# Designing a nanobody against a SmpA/OmlA domain protein

The target is Lipoprotein SmpA/OmlA domain-containing protein.

Target sequence: MLSRCDLIKGAAVALLILSTQGAWAQETKMNLFKIVTIKDEIVVGLSAEELQALGGNDASAVAHALAQKGDLSVWQYNVHRGPNGELQQAPTAKIGLLASASLRVEPYTTPYKIVPHP

Starting nanobody, numbered sequentially along its chain: QVQLVESGGGLVQSGDSLRLSCTASGRSISNYLLGWYRQAPGKRRELVADIESSGTTYYADSVKGRFTISRDNTKDTVYLQMNSLKPEDTAVYYCNAINRSTGKEYWGKGTQVTVSS

Here is the predicted structure of the unmutated complex.
Amino acid sequence: MLSRCDLIKGAAVALLILSTQGAWAQETKMNLFKIVTIKDEIVVGLSAEELQALGGNDASAVAHALAQKGDLSVWQYNVHRGPNGELQQAPTAKIGLLASASLRVEPYTTPYKIVPHP
Amino acid sequence: QVQLVESGGGLVQSGDSLRLSCTASGRSISNYLLGWYRQAPGKRRELVADIESSGTTYYADSVKGRFTISRDNTKDTVYLQMNSLKPEDTAVYYCNAINRSTGKEYWGKGTQVTVSS
Repeated sequence: MLSRCDLIKGAAVALLILSTQGAWAQETKMNLFKIVTIKDEIVVGLSAEELQALGGNDASAVAHALAQKGDLSVWQYNVHRGPNGELQQAPTAKIGLLASASLRVEPYTTPYKIVPHP
Repeated sequence: QVQLVESGGGLVQSGDSLRLSCTASGRSISNYLLGWYRQAPGKRRELVADIESSGTTYYADSVKGRFTISRDNTKDTVYLQMNSLKPEDTAVYYCNAINRSTGKEYWGKGTQVTVSS
């Protein structure tokens, strides 16, 4: 399914395989967090780069940024059956989180393959 | 807490149809990935089909075109319509529910389906 010259700036490489942006482009690592409110809990995902833009690398950075800014736009991550038949934790919607005194941000670990958001 | 109870299993002949039902209690299943797995004697449990809350379905290759999964969120029930049954479909069929947001997984106790040649 992957287009080679693809979604990102395709990389011209000396390699015979489908790397984008250059030889052996590193896969984006996603960090998952559970957002706990009074009524429910959901999972969101941020890259290391997105976390750095919030001033850190962990759940505290997300919580602090949310409190300071009042809201954050993040990708919600849900469990679904991927195209190869494997369960995945994958981005399903970009959502707005609103700051609330009762909202907590916790780290989250999934047994499923994590799919980077767009 | 989600409890899953399967029904509709039985003994049928090759070529027959059966409809399995699985009813959830304890919580609404609207936010769940619902599925059917099966396990034949001496084999690993395998996915048969699942259906997302949106209605998107996935089927194992061995059942495509013969089985249809559906869900009714108002009754907290998932169904498996099994047509053109073959002896190799003989197994215990298990209902499965996965909370999409947390990954928490629940299983039913299973219902036996036996297809005689």

All structures and binding outcomes here are computed predictions, and none has been measured experimentally.

## 1. T102->S

The binder's T102, in CDR3, makes a backbone hydrogen bond to the target's Y108. What does removing its methyl group do?

Prediction: The design is a better predicted binder and becomes the current lead. S102 rests against the target's E41 instead. The binder's R100, S101 and K104 gain polar links to the target's V79, V43 and E41 respectively, suggesting that the loop settles more snugly.

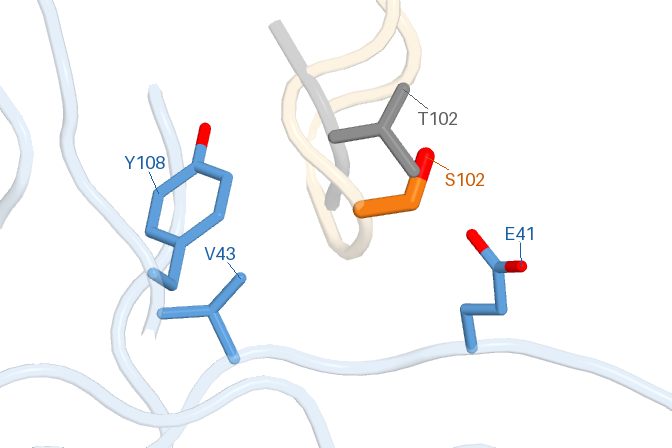
T102->S near the target's E41, V43 and Y108, with the old side chain gray, the new one orange and target residues blue. The close-ups each come from a single predicted structure, whose polar contacts are dashed; the text counts only contacts that most of the models share.

## 2. Y58->I

In CDR2, Y58 lies against the target's R81 and G85. Can isoleucine do the same job?

Prediction: This design is predicted to bind more weakly than the current lead. I58 keeps R81 but loses G85, perhaps because it lacks the ring's broad face.

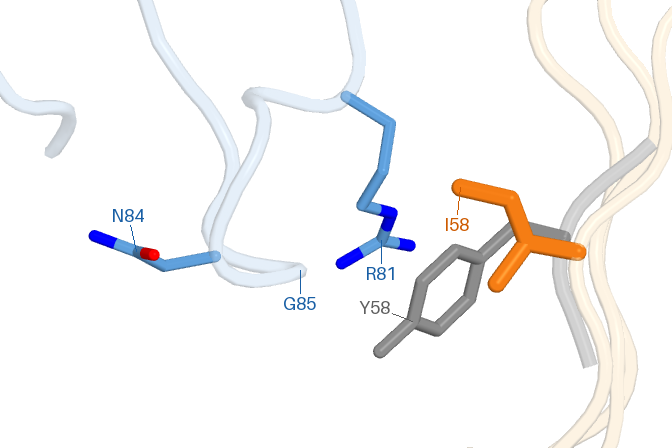
Y58->I beside the target's R81, N84 and G85.

## 3. L33->V/S101->I/G103->W

L33, in CDR1, grazes the target's L87. In CDR3, S101 bonds backbone to backbone with the target's V43, and G103 brushes its V79 and Y108. How does this hydrophobic trio fare?

Prediction: The combination is computed to be unfavorable. The pose shifts, with V33 meeting the target's V79, I101 covering E41 through V43, and W103 reaching T109 through Y112. The binder's I98 and R100 lose contacts with V79, which may outweigh the gains, though no single swap can be blamed.

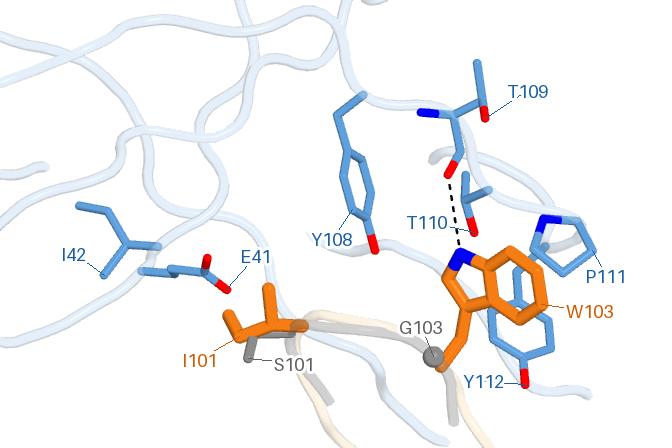
S101->I/G103->W near the target's E41, I42 and Y108 through Y112, with the old binder laid onto the new pose.

## 4. R100->Q

R100, in CDR3, hydrogen-bonds to the backbone of the target's V79. What happens with neutral glutamine?

Prediction: The design is predicted to bind far more tightly and becomes the current lead. Q100 keeps those bonds, and the binder's E52 regains a hydrogen bond to the target's H80. Shedding a long, positive side chain may suit a strand that also carries the target's R81.

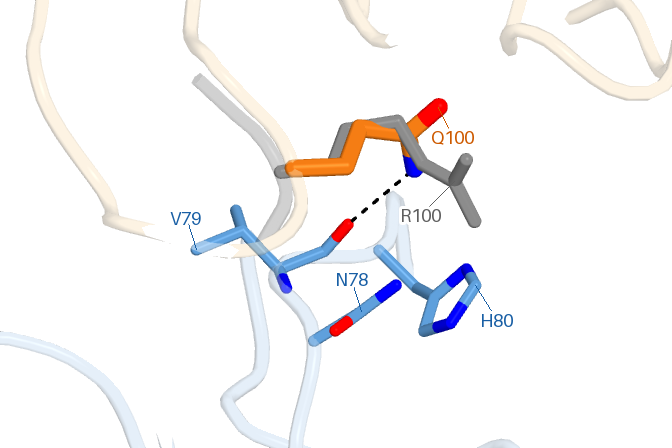
R100->Q along the target's N78, V79 and H80.

## 5. D50->F/S101->G/E105->M

D50, in CDR2, forms a salt bridge with the target's R81. S101 bonds to the target's V43 backbone, and E105, in CDR3, skims its Y112. Can the interface trade these polar side chains away?

Prediction: This is a far poorer predicted binder, with no reliable placement on the target. Phenylalanine cannot form the salt bridge, a plausible cause, but the other swaps may contribute.

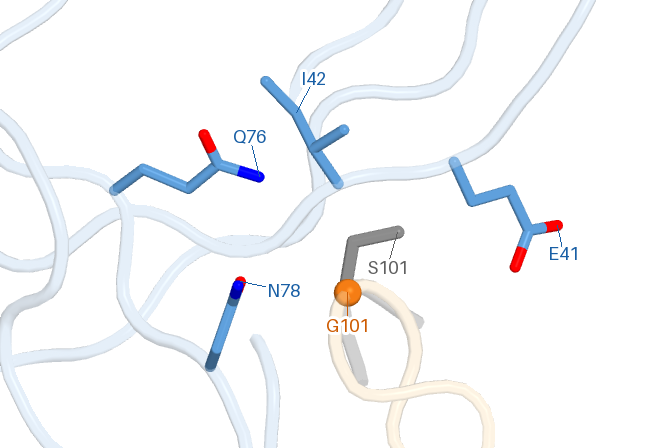
S101->G near the target's E41, I42, Q76 and N78.

## 6. S101->A

S101 holds the target's V43 through its backbone. Does its hydroxyl matter?

Prediction: Predicted binding is about the same, and the current lead stays. A101 keeps the backbone bond, so the hydroxyl appears dispensable.

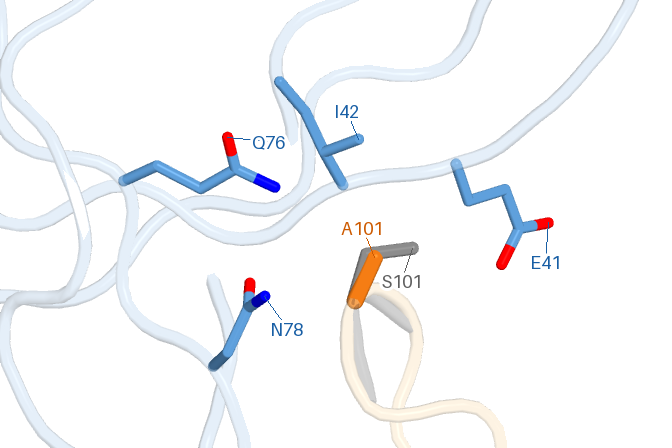
S101->A near the target's E41, I42, Q76 and N78.

## 7. Y58->L

The ring of Y58 covers the target's R81 and G85. How does leucine compare?

Prediction: The swap is computed to be strongly unfavorable. L58 touches both residues, but the binder's framework L47 loses R81. Taken with the isoleucine result, this suggests that a flat ring supports the arginine better than a branched chain does.

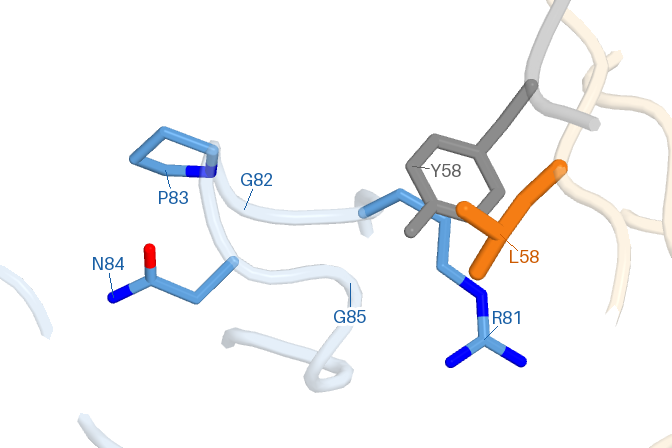
Y58->L beside the target's R81 through G85.

## 8. L33->I/E52->Y/S101->P

L33 lightly meets the target's L87, and S101 bonds to its V43 backbone. E52, in CDR2, hydrogen-bonds to the target's H80 and R81 backbone. What follows from replacing all three?

Prediction: The design is predicted to bind far more weakly, and its pose is too uncertain to interpret. Tyrosine removes the carboxylate beside H80, while proline stiffens the loop and lacks a backbone NH. Either could be responsible, but neither is isolated.

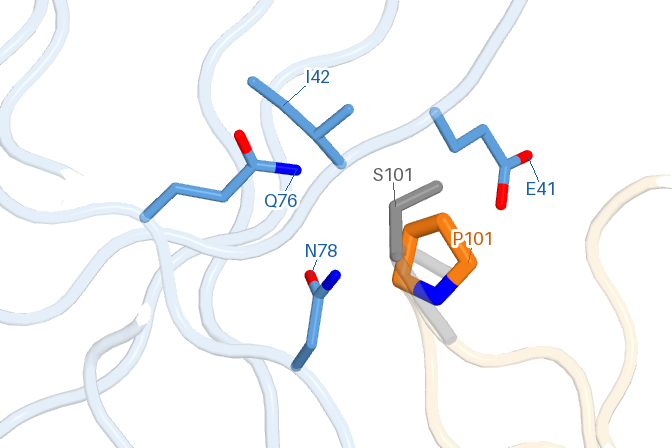
S101->P near the target's E41, I42, Q76 and N78.

## 9. S102->I/G103->A/K104->D

In CDR3, S102 rests on the target's E41, G103 brushes its V79 and Y108, and K104 has no lasting partner. What do added bulk and a reversed charge bring?

Prediction: The result is a better predicted binder, and all three swaps enter the current lead. I102 presses against the target's K34 and E41 and makes a backbone hydrogen bond to Y108. A103 nestles against the target's P111 and Y112, while D104 stays unengaged. The binder's S101 trades its V43 bond for one to Q89. Added nonpolar contact probably helps, though the swaps share the credit.

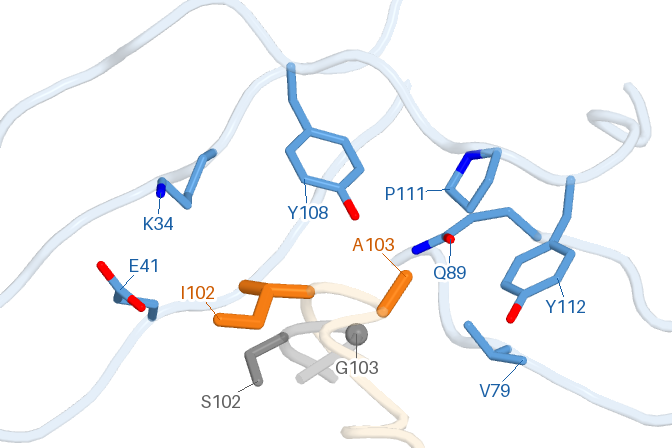
S102->I/G103->A among the target's K34, E41, Y108, P111 and Y112.

## 10. Q100->M

Q100 hydrogen-bonds to the target's V79 backbone. Is a polar side chain needed here?

Prediction: The swap is computed to be roughly neutral and is not kept. M100 retains the backbone pairing with V79 and leans on the target's N78, which may offset the lost side-chain bond.

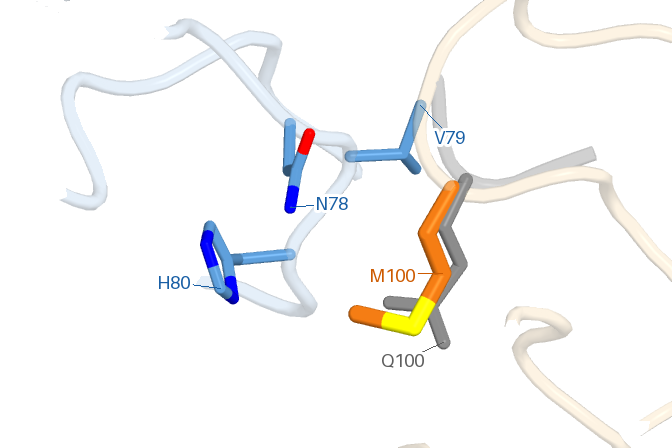
Q100->M along the target's N78, V79 and H80.

## 11. Q100->R/S101->K/E105->L

Q100 pairs with the target's V79, S101 makes a backbone bond to its Q89, and E105 grazes its Y112. How does a more positive CDR3 fare?

Prediction: It makes a far poorer predicted binder. K101 forms a salt bridge with the target's D40, R100 keeps the V79 bonds, and L105 contributes little contact. However, the binder's Y37 and L47 let go of the target's R81, and E52 loses its bond to H80. Those losses probably outweigh the new bridge.

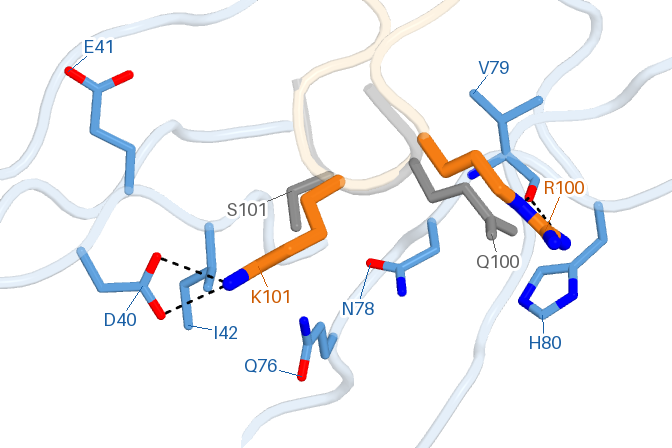
Q100->R/S101->K near the target's D40, E41 and N78 through H80.

## 12. N99->H

N99, in CDR3, only skims the target's V79. Does histidine change anything?

Prediction: Predicted binding hardly moves, so the current lead stands. H99 merely brushes the target's E41 and V79, suggesting a peripheral position.

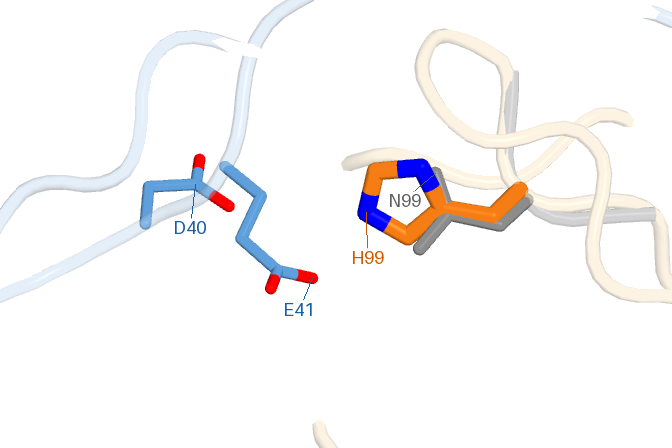
N99->H near the target's D40 and E41.

## 13. S101->K/I102->W/E105->F

S101 bonds to the target's Q89, I102 engages its K34, E41 and Y108, and E105 grazes its Y112. What do larger side chains do here?

Prediction: The set is computed to be strongly unfavorable. K101 again bridges to the target's D40, and F105 only skims Y112. W102 holds the target's E41 but gives up K34 and Y108, so it may be too bulky. This design also shares K101 and the loss of E105 with design 11, leaving the cause open.

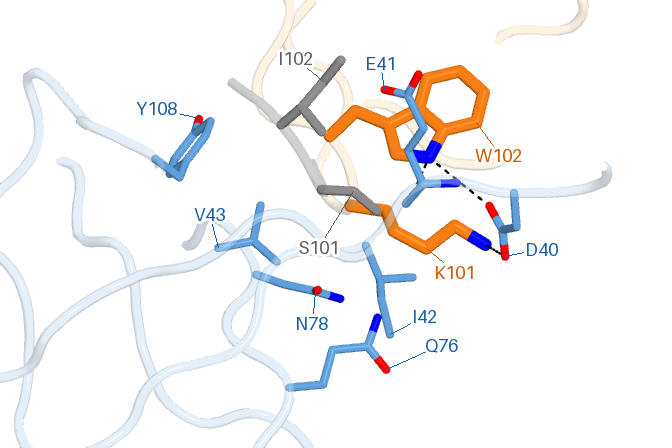
S101->K/I102->W near the target's D40, E41 and Y108.

## 14. L33->M

L33 makes faint contact with the target's V79 and L87. What does methionine's longer reach do?

Prediction: The design is predicted to bind about as tightly, and the swap is left out. M33 sits against the target's V79, H80 and L87. The contacts do not explain why this brings no gain.

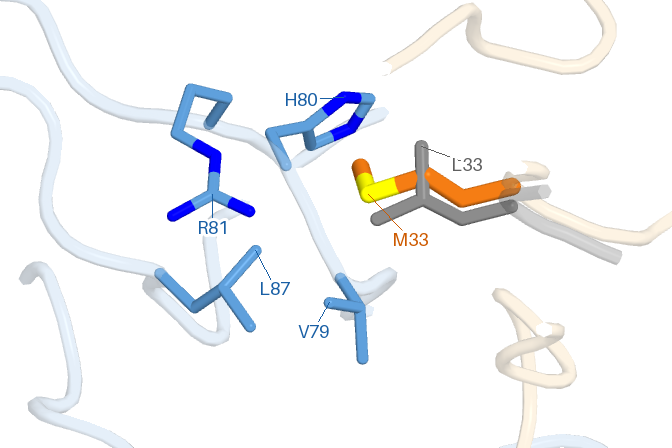
L33->M beside the target's V79, H80, R81 and L87.

## 15. D50->R

D50 pairs with the target's R81. What happens when its charge is reversed?

Prediction: The design is predicted to bind far more weakly. R50 lies against the target's L87, the salt bridge disappears, and the binder's Y37 and L47 lose R81 too. With no acidic partner and a like charge nearby, R81 probably no longer sits well against the binder.

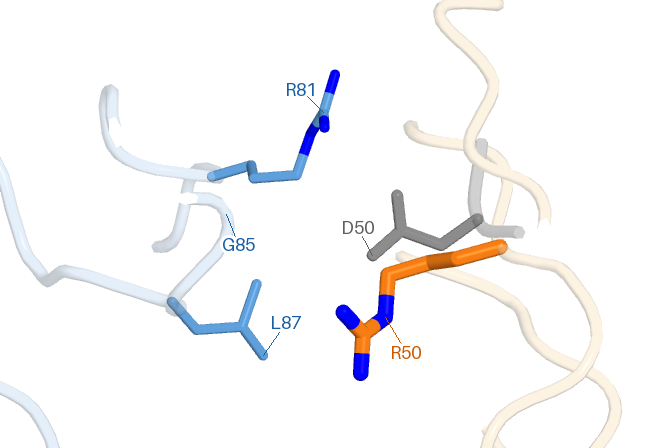
D50->R beside the target's R81, G85 and L87.

## 16. I98->F

I98, in CDR3, sits against the target's V79. How does an aromatic ring fare there?

Prediction: This is a far poorer predicted binder. F98 reaches the target's V79, L87 and Y112, and the binder's Q100 gains a bond to H80. Yet the binder's E52, S101 and A103 lose contacts with H80, Q89 and Y112 respectively, so the ring may be crowding its neighbors out of place.

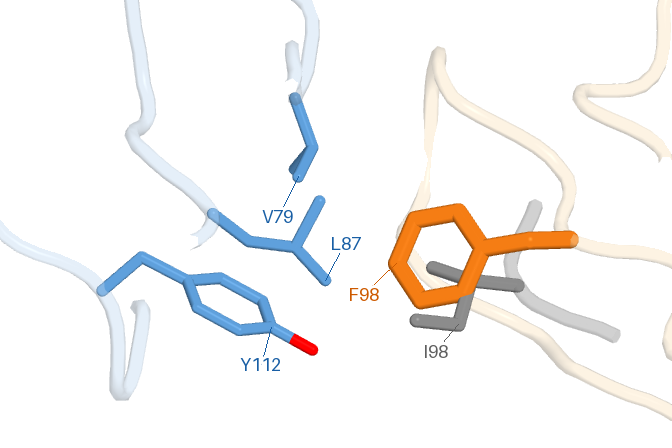
I98->F among the target's V79, L87 and Y112.

## 17. S101->A

In the current lead, S101 makes a backbone bond to the target's Q89. Does serine matter in this setting?

Prediction: The swap is again computed to be about neutral and is not adopted. A101 only brushes Q89 and nearby target residues, so that bond seems to add little.

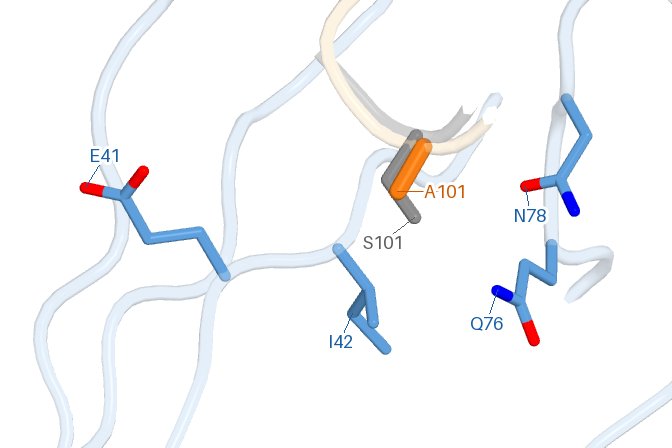
S101->A near the target's E41, I42, Q76 and N78.

## What the predictions favor

Design 9 is the best overall, a far better predicted binder than the start. It carries R100->Q/T102->I/G103->A/K104->D.

Final sequence: QVQLVESGGGLVQSGDSLRLSCTASGRSISNYLLGWYRQAPGKRRELVADIESSGTTYYADSVKGRFTISRDNTKDTVYLQMNSLKPEDTAVYYCNAINQSIADEYWGKGTQVTVSS

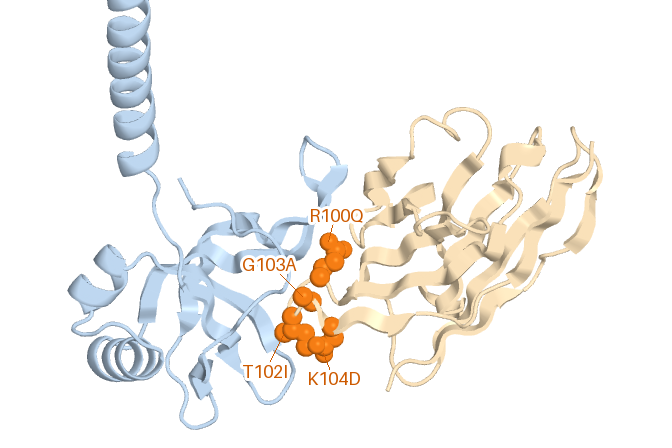
The final complex, with the target pale blue, the binder pale orange and side chains that differ from the start as orange spheres.

The predictions favor a binder built around the target's V79, H80 and R81. R81 wants an acidic partner at binder position 50 and an aromatic ring at 58, supported by framework residues Y37 and L47. The binder's E52 hydrogen-bonds to H80. V79 suits isoleucine at 98 and backbone pairing at 100, where uncharged glutamine or methionine serves.

Further along CDR3, the predictions favor a small residue at 101 and, as a set, I102, A103 and D104. The first two supply modest nonpolar surface against the target's K34, E41, P111 and Y112. Binder positions 33 and 99 tolerate methionine and histidine respectively, without predicted gain.

Avoid arginine at 50 or 100, branched aliphatic chains at 58 and phenylalanine at 98. Be wary of large CDR3 additions, although most were tried only in combination. In these predictions, new contacts do not pay when they loosen the hold on the target's V79 through R81.